User: The target is Regulation of nuclear pre-mRNA domain-containing protein 1A, and the binder is a 65-residue minibinder.

Target sequence: MSAFSEAALEKKLSELSNSQQSVQTLSLWLIHHRKHSRPIVTVWERELRKAKPNRKLTFLYLANDVIQNSKRKGPEFTKDFAPVIVEAFKHVSSETDESCKKHLGRVLSIWEERSVYENDVLEQLKQALYGDKKPRKRTYEQIKVDENENCSSLGSPSEPPQIKNLEKGSLKW

Starting binder: QSEEEFDRLAELFERLLAEVESEGDFERAFRRFERLTDNIKDKELREFFIEFFENFIRNRGYFRQ

Co-folded model of the target and the binder:
């Protein structure tokens, strides 16, 4: 299963499902092969554009998992995703519904909290996701409604403090 | 050899987490992963997979519909 090739990656991307297990298994394989980060990102972007709209969000979840979890192994993926990630967010945002935009907004919030990217990249990502509707137009009232409704949902508030509260990787799930 | 160990770890990771997603007990799956991989020689690689097991719980909010 283990040797890298662009054909192997294309096959694995075609088999990628929206389950967390599927995303994380492929993410592990990609990070194991991180010396190939440039062709990995190239194939990922190409296949993202070909994928059906209902699969595109999963491609961004994969990128998010790879970017965040590779940082301890080296800078390759953070660096190589940077020039393509803004256009990828814009592409997915334009082809999906408001529920997808909400999920991508949460990804950006986590990237901001964890300083995954510099502020200039982060601002470009916010503009790509929200487009012509500037964040400044949304009022404090609108934000409160969204937080109030979703704060009680299961997985949304899986914040680091709840997870770090115990020895490792456990709590309230 | 290191490629062989990656494949073994990846197969276990995929299987055990798929069981957790369907109806499994995460704590049991994690302990089983630790037990079944105790003899892996590449300890750094094993720790990498352990971190991903722990991240599974941390990241569940992203994948729920």
């Amino acid at each position: 299963m283990s040797a890298f090739s662009e054909a192997a990656l294309e096959k694995k991307l075609s088999e990628l499902s929206n389950s967390q297990q599927s995303v994380q298994t492929l993410s592990l394989w990609l990070i194991h092969h991180r010396k190939h980060s440039r062709p990995i990102v190239t194939v990922w972007e190409r296949e993202l554009r070909k994928a059906k709209p209902n699969r595109k969000l999963t491609f961004l979840y994969l990128a998010n998992d790879v970017i965040q979890n590779s940082k301890r192994k080296g800078p390759e993926f953070t660096k190589d995703f940077a020039p393509v990630i803004v256009e990828a967010f814009k592409h997915v945002s334009s082809e999906t519904d408001e529920s997808c935009k909400k999920h991508l907004g949460r990804v950006l919030s986590i990237w901001e909290e964890r300083s995954v990217y510099e502020n200039d990249v982060l601002e470009q990502l916010k503009q790509a996701l929200y487009g012509d509707k500037k964040p400044r137009k949304r009022t404090y009232e609108q934000i409160k409604v969204d937080e109030n409704e979703n704060c009680s949902s299961l997985g949304s508030p899986s914040e680091p403090p709840q997870i770090k509260n115990l020895e490792k990787g456990s709590l309230k799930w | 050899q290191s490629e062989e160990e990656f494949d073994r770890l990846a197969e276990l990771f995929e299987r055990l987490l798929a069981e957790v997603e369907s109806e499994g007990d995460f704590e049991r799956a994690f302990r089983r992963f630790e037990r079944l991989t105790d003899n892996i020689k590449d300890k750094e690689l094993r720790e990498f997979f352990i971190e991903f097991f722990e991240n599974f719980i941390r990241n569940r909010g992203y994948f729920r519909q």

Where is the site?

Reply: It is mostly helical, spanning target Q20 to H32 and Y61 to K73, with the N-terminus at one edge. Binder helices 1 and 3 and the C-terminal loop cover it. Every structure and outcome here is a computed prediction, with nothing measured experimentally. Each round is compared with the parent sequence, the best design so far, and substitutions carry forward only if they rank better.

User: What does A10Y/F49L/I57M do in the first round?

Reply: It ranks worse, so the parent sequence stays. In helix 1, Y10 gains contacts with target T25 and W29, while L49 in helix 3 still meets target L28 and M57 has no steady partner. However, the binder shifts and its E3, F13 and F52 lose contacts, which may outweigh the gain.

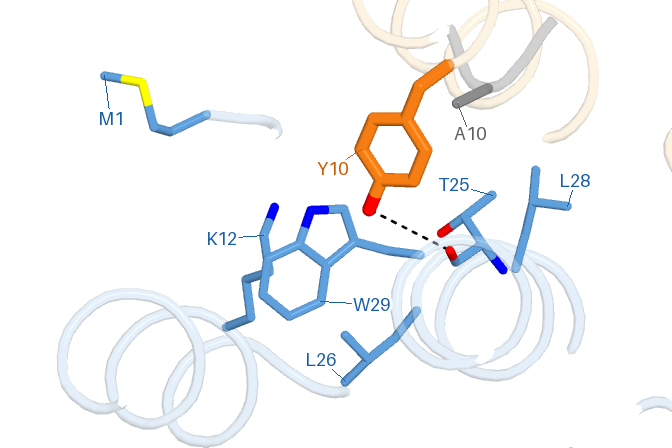
A10Y near target T25 and W29, with the old side chain gray, the new one orange and target residues blue. Only one of the repeated predictions is pictured each time, with dashes for its possible hydrogen bonds; a bond that most other predictions lack is treated as absent in the text.

User: What about D7N/L45A?

Reply: This pair ranks far worse, with no reliable pose. Binder D7 in the parent hydrogen-bonds to target S2, and L45 grazes target H32. Losing the charge or the leucine's bulk could be responsible.

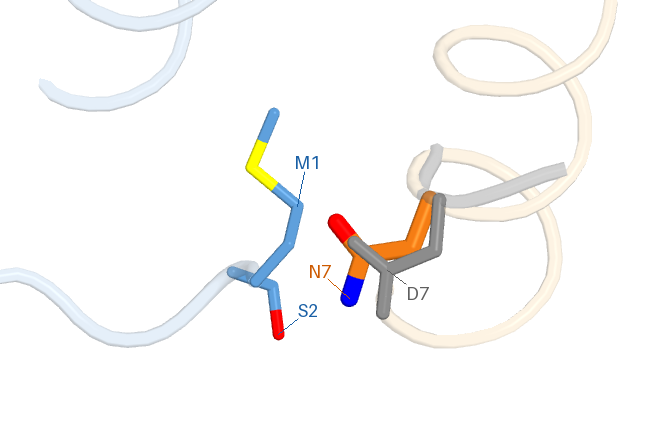
D7N overlaid on the parent's pose, beside target M1 and S2.

User: And E21D/R60S?

Reply: The result ranks far worse. Binder E21 hydrogen-bonds to the backbone of target Q20 and Q21, but D21 holds no steady contact in the shifted pose, perhaps because it is too short. Position 60 only brushes target Q20 either way.

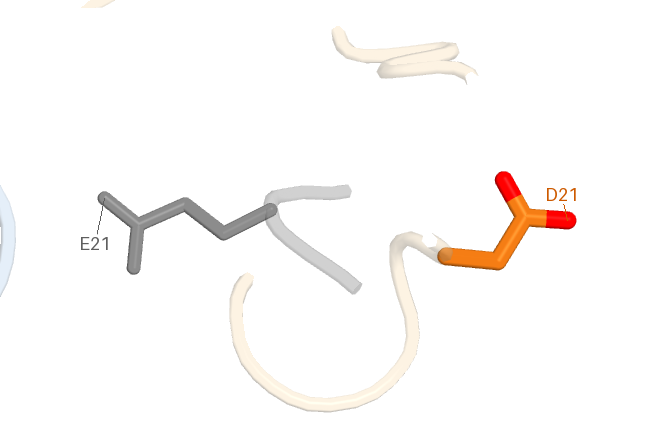
E21D with the old binder overlaid on the new pose, and no target residue near enough to draw.

User: How does L17Y/F49K/I57M fare?

Reply: It ranks far worse and cannot be placed confidently. In the parent, L17 rests on target Q21, F49 rests on target L28, and I57 is peripheral. Tyrosine may crowd its spot, and lysine is probably a poor partner for leucine.

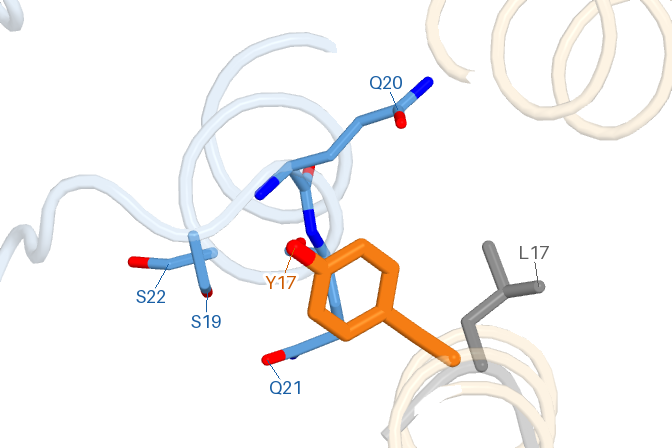
L17Y overlaid on the parent's pose, near target Q20 and Q21.

User: What happens with E3I/E54M/Q65N?

Reply: Together they rank far worse. Isoleucine cannot keep binder E3's hydrogen bond to target S2, and the pose moves. M54 has no steady partner and N65 only skims target H103 and R106, so the contacts hardly explain so large a drop.

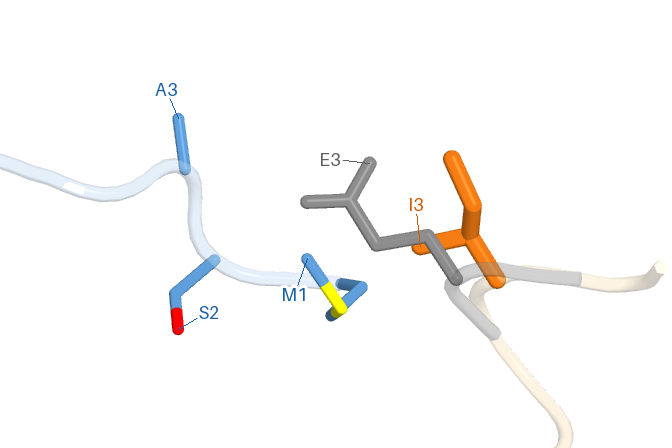
E3I beside target M1, S2 and A3.

User: What comes of F6L/G61K/Y62H?

Reply: That variant ranks far worse, without a dependable pose. In the parent, F6 lies across target L28, W29 and H32, Y62 meets target Y61 and I110, and G61 is marginal. Leucine may cover F6's broad patch poorly, though any of the substitutions could contribute.

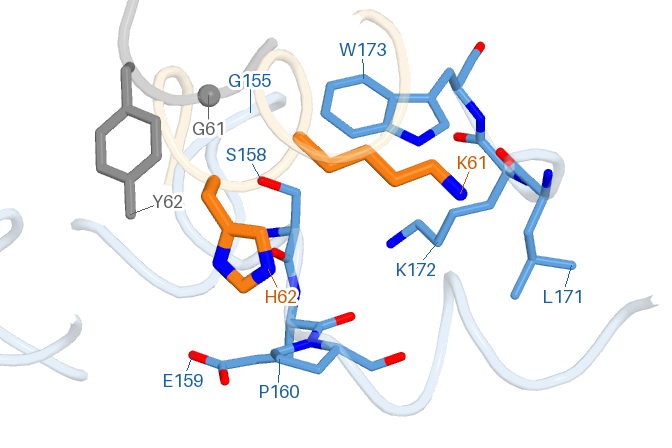
Y62H/G61K overlaid on the parent's pose, near target L171, K172 and W173.

User: And F13M/R58K/F63L?

Reply: These rank far worse, and the binder's placement is uncertain. The parent's F13 covers target Q24, T25 and L28, and its F63 covers target Q20, V23 and Y61, while R58 has no steady partner. Removing both rings plausibly costs too much packing.

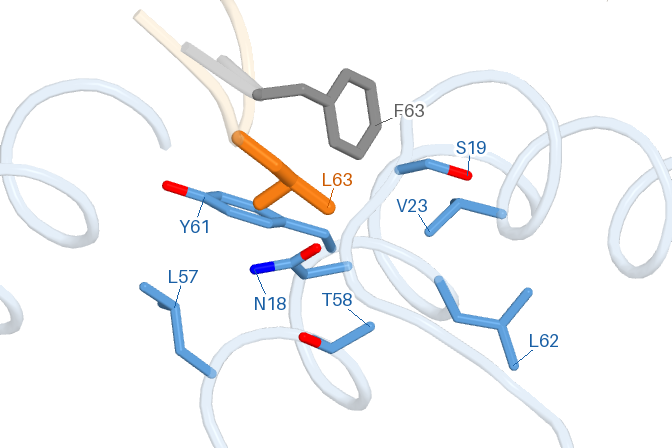
F63L overlaid on the parent's pose, near target V23 and Y61.

User: Where does L17N/E44D/R58D land?

Reply: It ranks worse. Binder N17 still meets target Q21, and positions 44 and 58 lack steady contacts before and after. The pose shifts, but the contacts offer no clear cause.

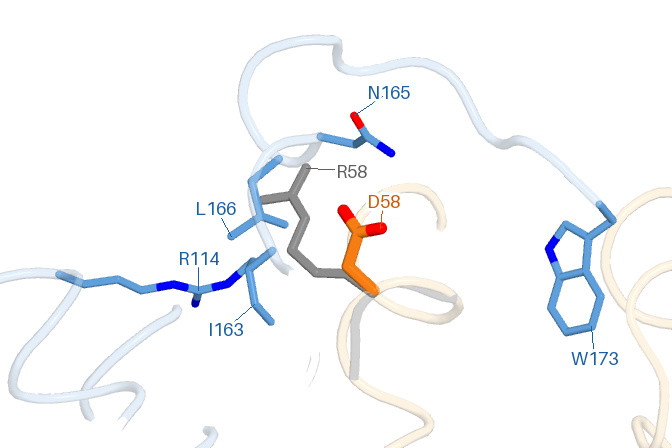
R58D with target R114, L166 and W173.

User: What does F48Y/R58P/N59D do?

Reply: This round ranks worse. Binder Y48 keeps F48's contacts with target L28 and K73, trades I31 for H32, and hydrogen-bonds to the target backbone. P58 and D59 contribute little contact. The binder shifts, gaining some interactions and losing others, and proline may strain helix 3.

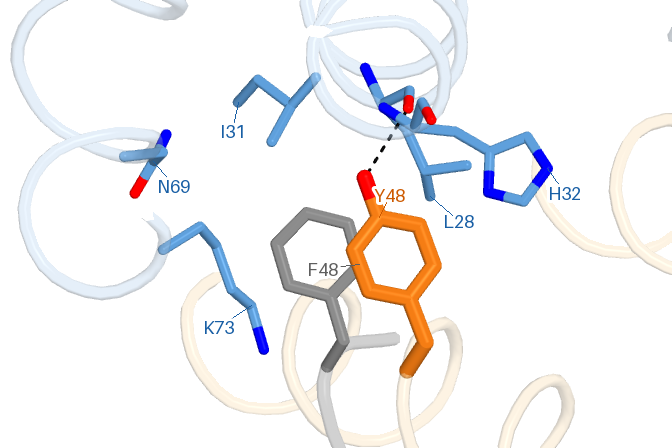
F48Y among target L28, I31, H32 and K73.

User: How about E14K/F52L/E54K?

Reply: The combination ranks worse. Binder F52 spans target Q24, S27, L28, I31 and N69, whereas L52 reaches only N69. K14 still meets target T25, and K54 is peripheral. The shifted pose also brings binder R58 near target R114, so repulsion may compound the lost packing.

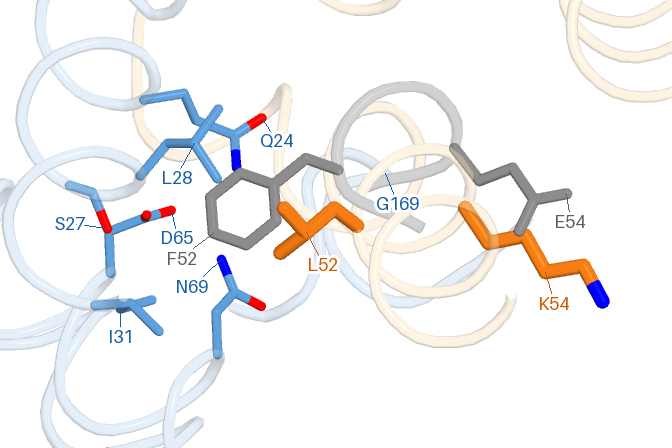
F52L/E54K with target Q24, L28 and N69.

User: And E21N/F49H?

Reply: They rank worse. Binder N21 hydrogen-bonds to target Q21 but lacks glutamate's bonds to the target backbone, while H49 stays against target L28. Helix 1 loses other contacts as the pose moves. As with aspartate, reach may be the problem at position 21.

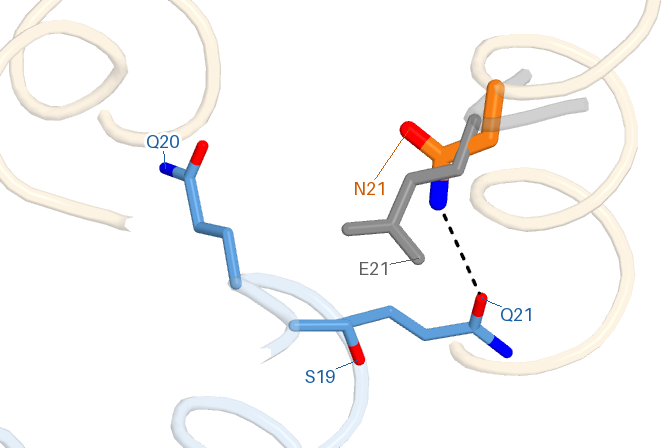
E21N beside target S19, Q20 and Q21.

User: What is the outcome for F56D/R60Y?

Reply: It ranks far worse. Binder D56 gives up F56's hold on target Q20 and hydrogen-bonds to target Q24 and N69, but it sits near target D65, where like charges probably repel. Y60 does settle against target Q20 in the altered pose.

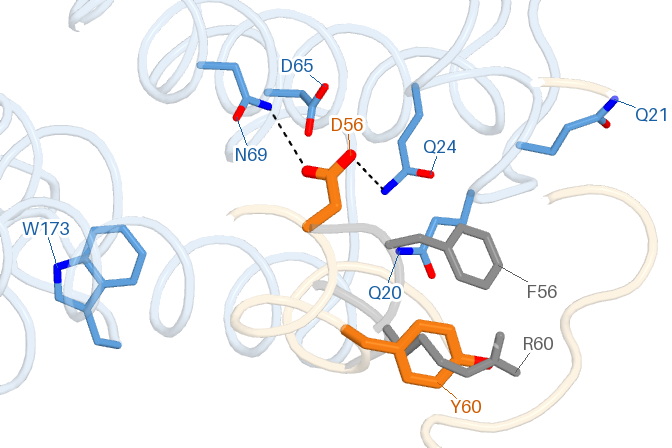
F56D/R60Y near target Q20, Q24, D65 and N69.

User: What about F26A/F52Y/F56I?

Reply: This set ranks far worse. Binder Y52 hydrogen-bonds to target D65 but leaves S27 and I31, and I56 keeps only target Q24. The pose shifts and binder E21 loses its hydrogen bonds. F26, in helix 2, has no steady target contact, so alanine there might disturb the binder's own fold.

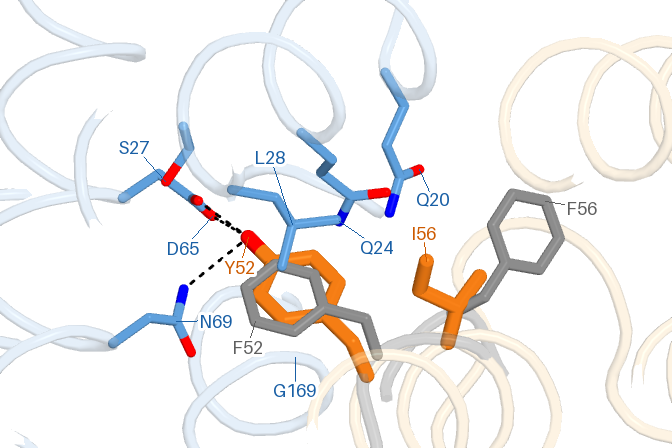
F52Y/F56I with the old binder overlaid on the new pose, near target Q24, D65 and N69.

User: How does E3K/R58L/Y62H do?

Reply: It ranks worse, with a shifted pose. Binder K3 loses the hydrogen bond to target S2, and L58 has no steady partner. H62 exchanges target Y61 and I110 for a hydrogen bond to R114. No single substitution stands out as the cause.

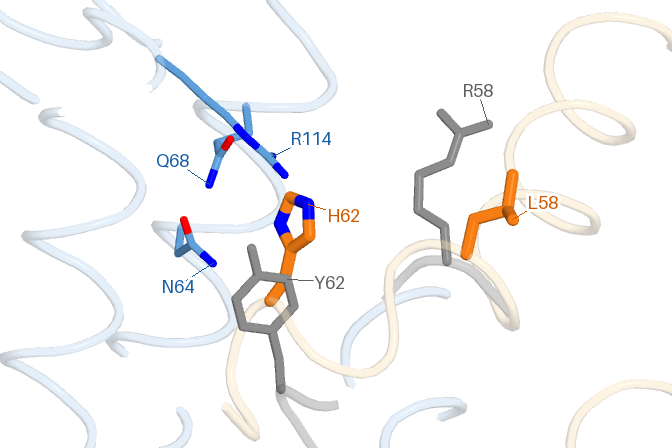
Y62H/R58L with the old binder overlaid on the new pose, near target N64, Q68 and R114.

User: And D7E/F56M/F63K?

Reply: The variant ranks worse. Binder E7 stays against target M1 and S2 without the hydrogen bond, and M56 still meets target Q20 and Q24. K63 abandons target Q20, V23 and Y61, a patch that probably prefers a ring. Binder E21 also disengages as the pose moves.

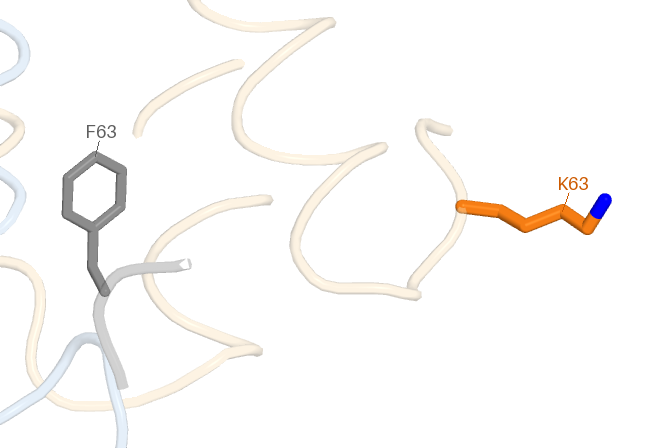
F63K with the old binder overlaid on the new pose, and no target residue near enough to draw.

User: What happens with F52R/G61E?

Reply: This pair ranks far better and becomes the parent sequence. Binder R52 gives up target S27 and I31 but keeps Q24, L28 and N69, adding a hydrogen bond to N69 and a salt bridge with D65. Arginine seems well suited, with a long stem for packing and a positive tip for the acid. E61 has no steady contact, but its share cannot be separated. The gain comes despite binder E3 and N55 losing hydrogen bonds.

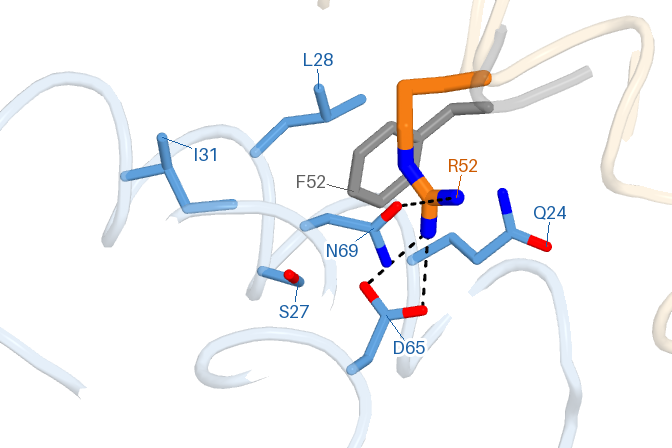
F52R among target Q24, L28, D65 and N69.

User: What does F26M/F48L/Y62V do?

Reply: Against the new parent, it ranks far worse. Binder L48 keeps target L28 and I31 but no longer reaches R72 and K73, and V62 loses target Y61 and I110. M26 stays off the interface. The pose moves and helix 1 loses contacts, perhaps because the smaller side chains brace it less well.

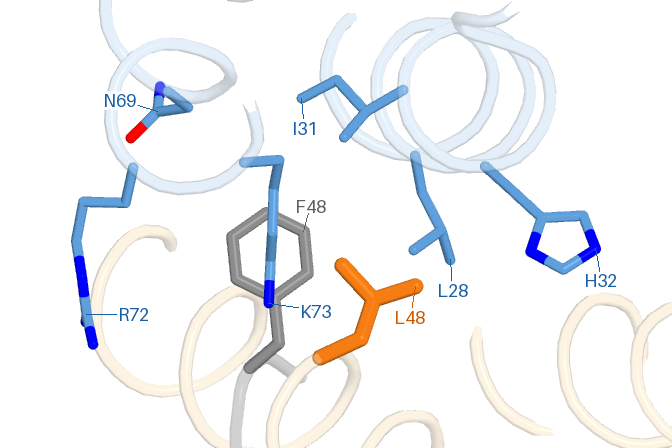
F48L near target L28, I31, R72 and K73.

User: How about I57P/R58E/F63Y?

Reply: It ranks better, and all three carry forward. Binder Y63 keeps the ring against target Q20, V23 and Y61, leaves N18 and S19, and adds a hydrogen bond to D65. That bond is a plausible source of the gain, though P57 and E58 could matter despite scarcely meeting the target. Binder E3 regains its bond to target S2, while R52 loses its backbone bond to target Q24.

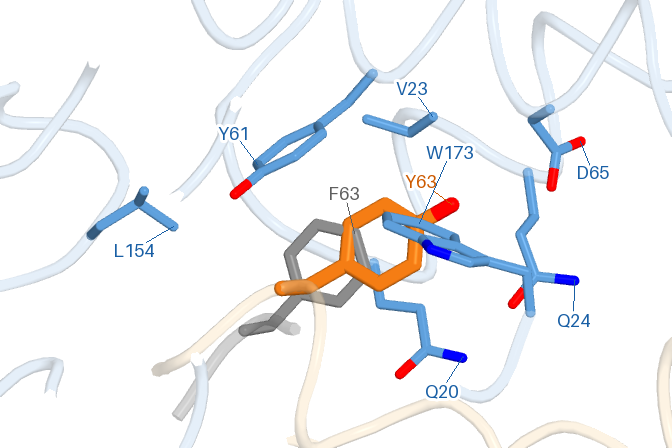
F63Y with the old binder overlaid on the new pose, near target V23, Y61 and D65.

User: And E14D/Y62D/R64P?

Reply: These rank better and join the parent sequence. Where binder E14 only grazes target Q21 and T25, D14 hydrogen-bonds to both, suggesting that the shorter acid fits this spot. P64 lies against target Y61, where arginine only skims H103. D62 gives up most of tyrosine's contacts, including target R106 and W173, so that ring appears dispensable in this combination.

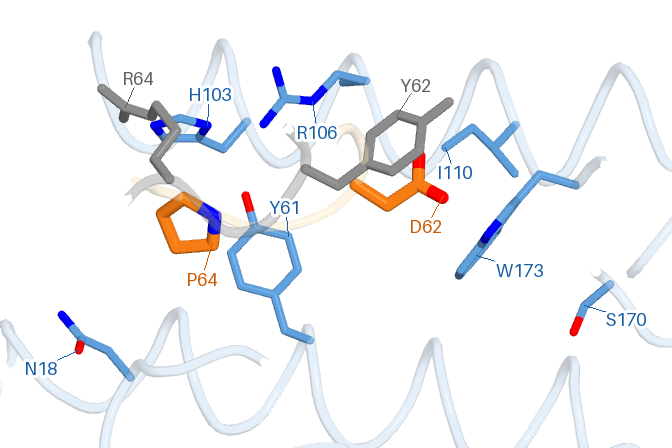
Y62D/R64P near target Y61, R106 and I110.

User: Which design is best overall?

Reply: It is the one carrying E14D/F52R/I57P/R58E/G61E/Y62D/F63Y/R64P, which ranks far better than the start and has a confidently predicted interface.

Final binder: QSEEEFDRLAELFDRLLAEVESEGDFERAFRRFERLTDNIKDKELREFFIERFENFPENREDYPQ

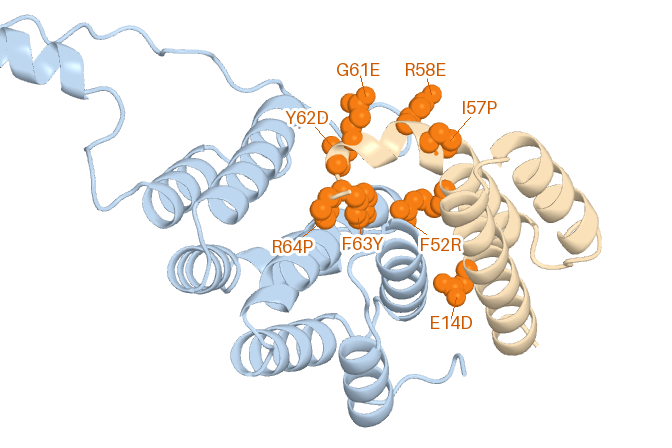
The final complex, with the target pale blue, the binder pale orange and the side chains that differ from the start as orange spheres.

User: What does this target want from a binder?

Reply: The predictions favor aromatic rings at binder positions 6, 13, 48 and 49 around target L28, and at 56 against target Q20 and Q24. They also favor partners for target D65: arginine at binder 52 for a salt bridge, and tyrosine at 63 for a hydrogen bond, with proline at 64 joining it against target Y61.

Binder acids complete the preferred interface: E3 and D7 at the target's N-terminus, short D14 at target Q21 and T25, longer E21 at the backbone of target Q21, and E51 opposite target R72.

The predictions disfavor shrinking the rings around target L28, shortening binder E21, dropping the ring at binder 63, and putting an acid at binder 56 beside target D65. Extra hydrogen bonds often fail to help when the pose shifts and other contacts are lost. Because every round combines substitutions, each single-position preference remains an inference.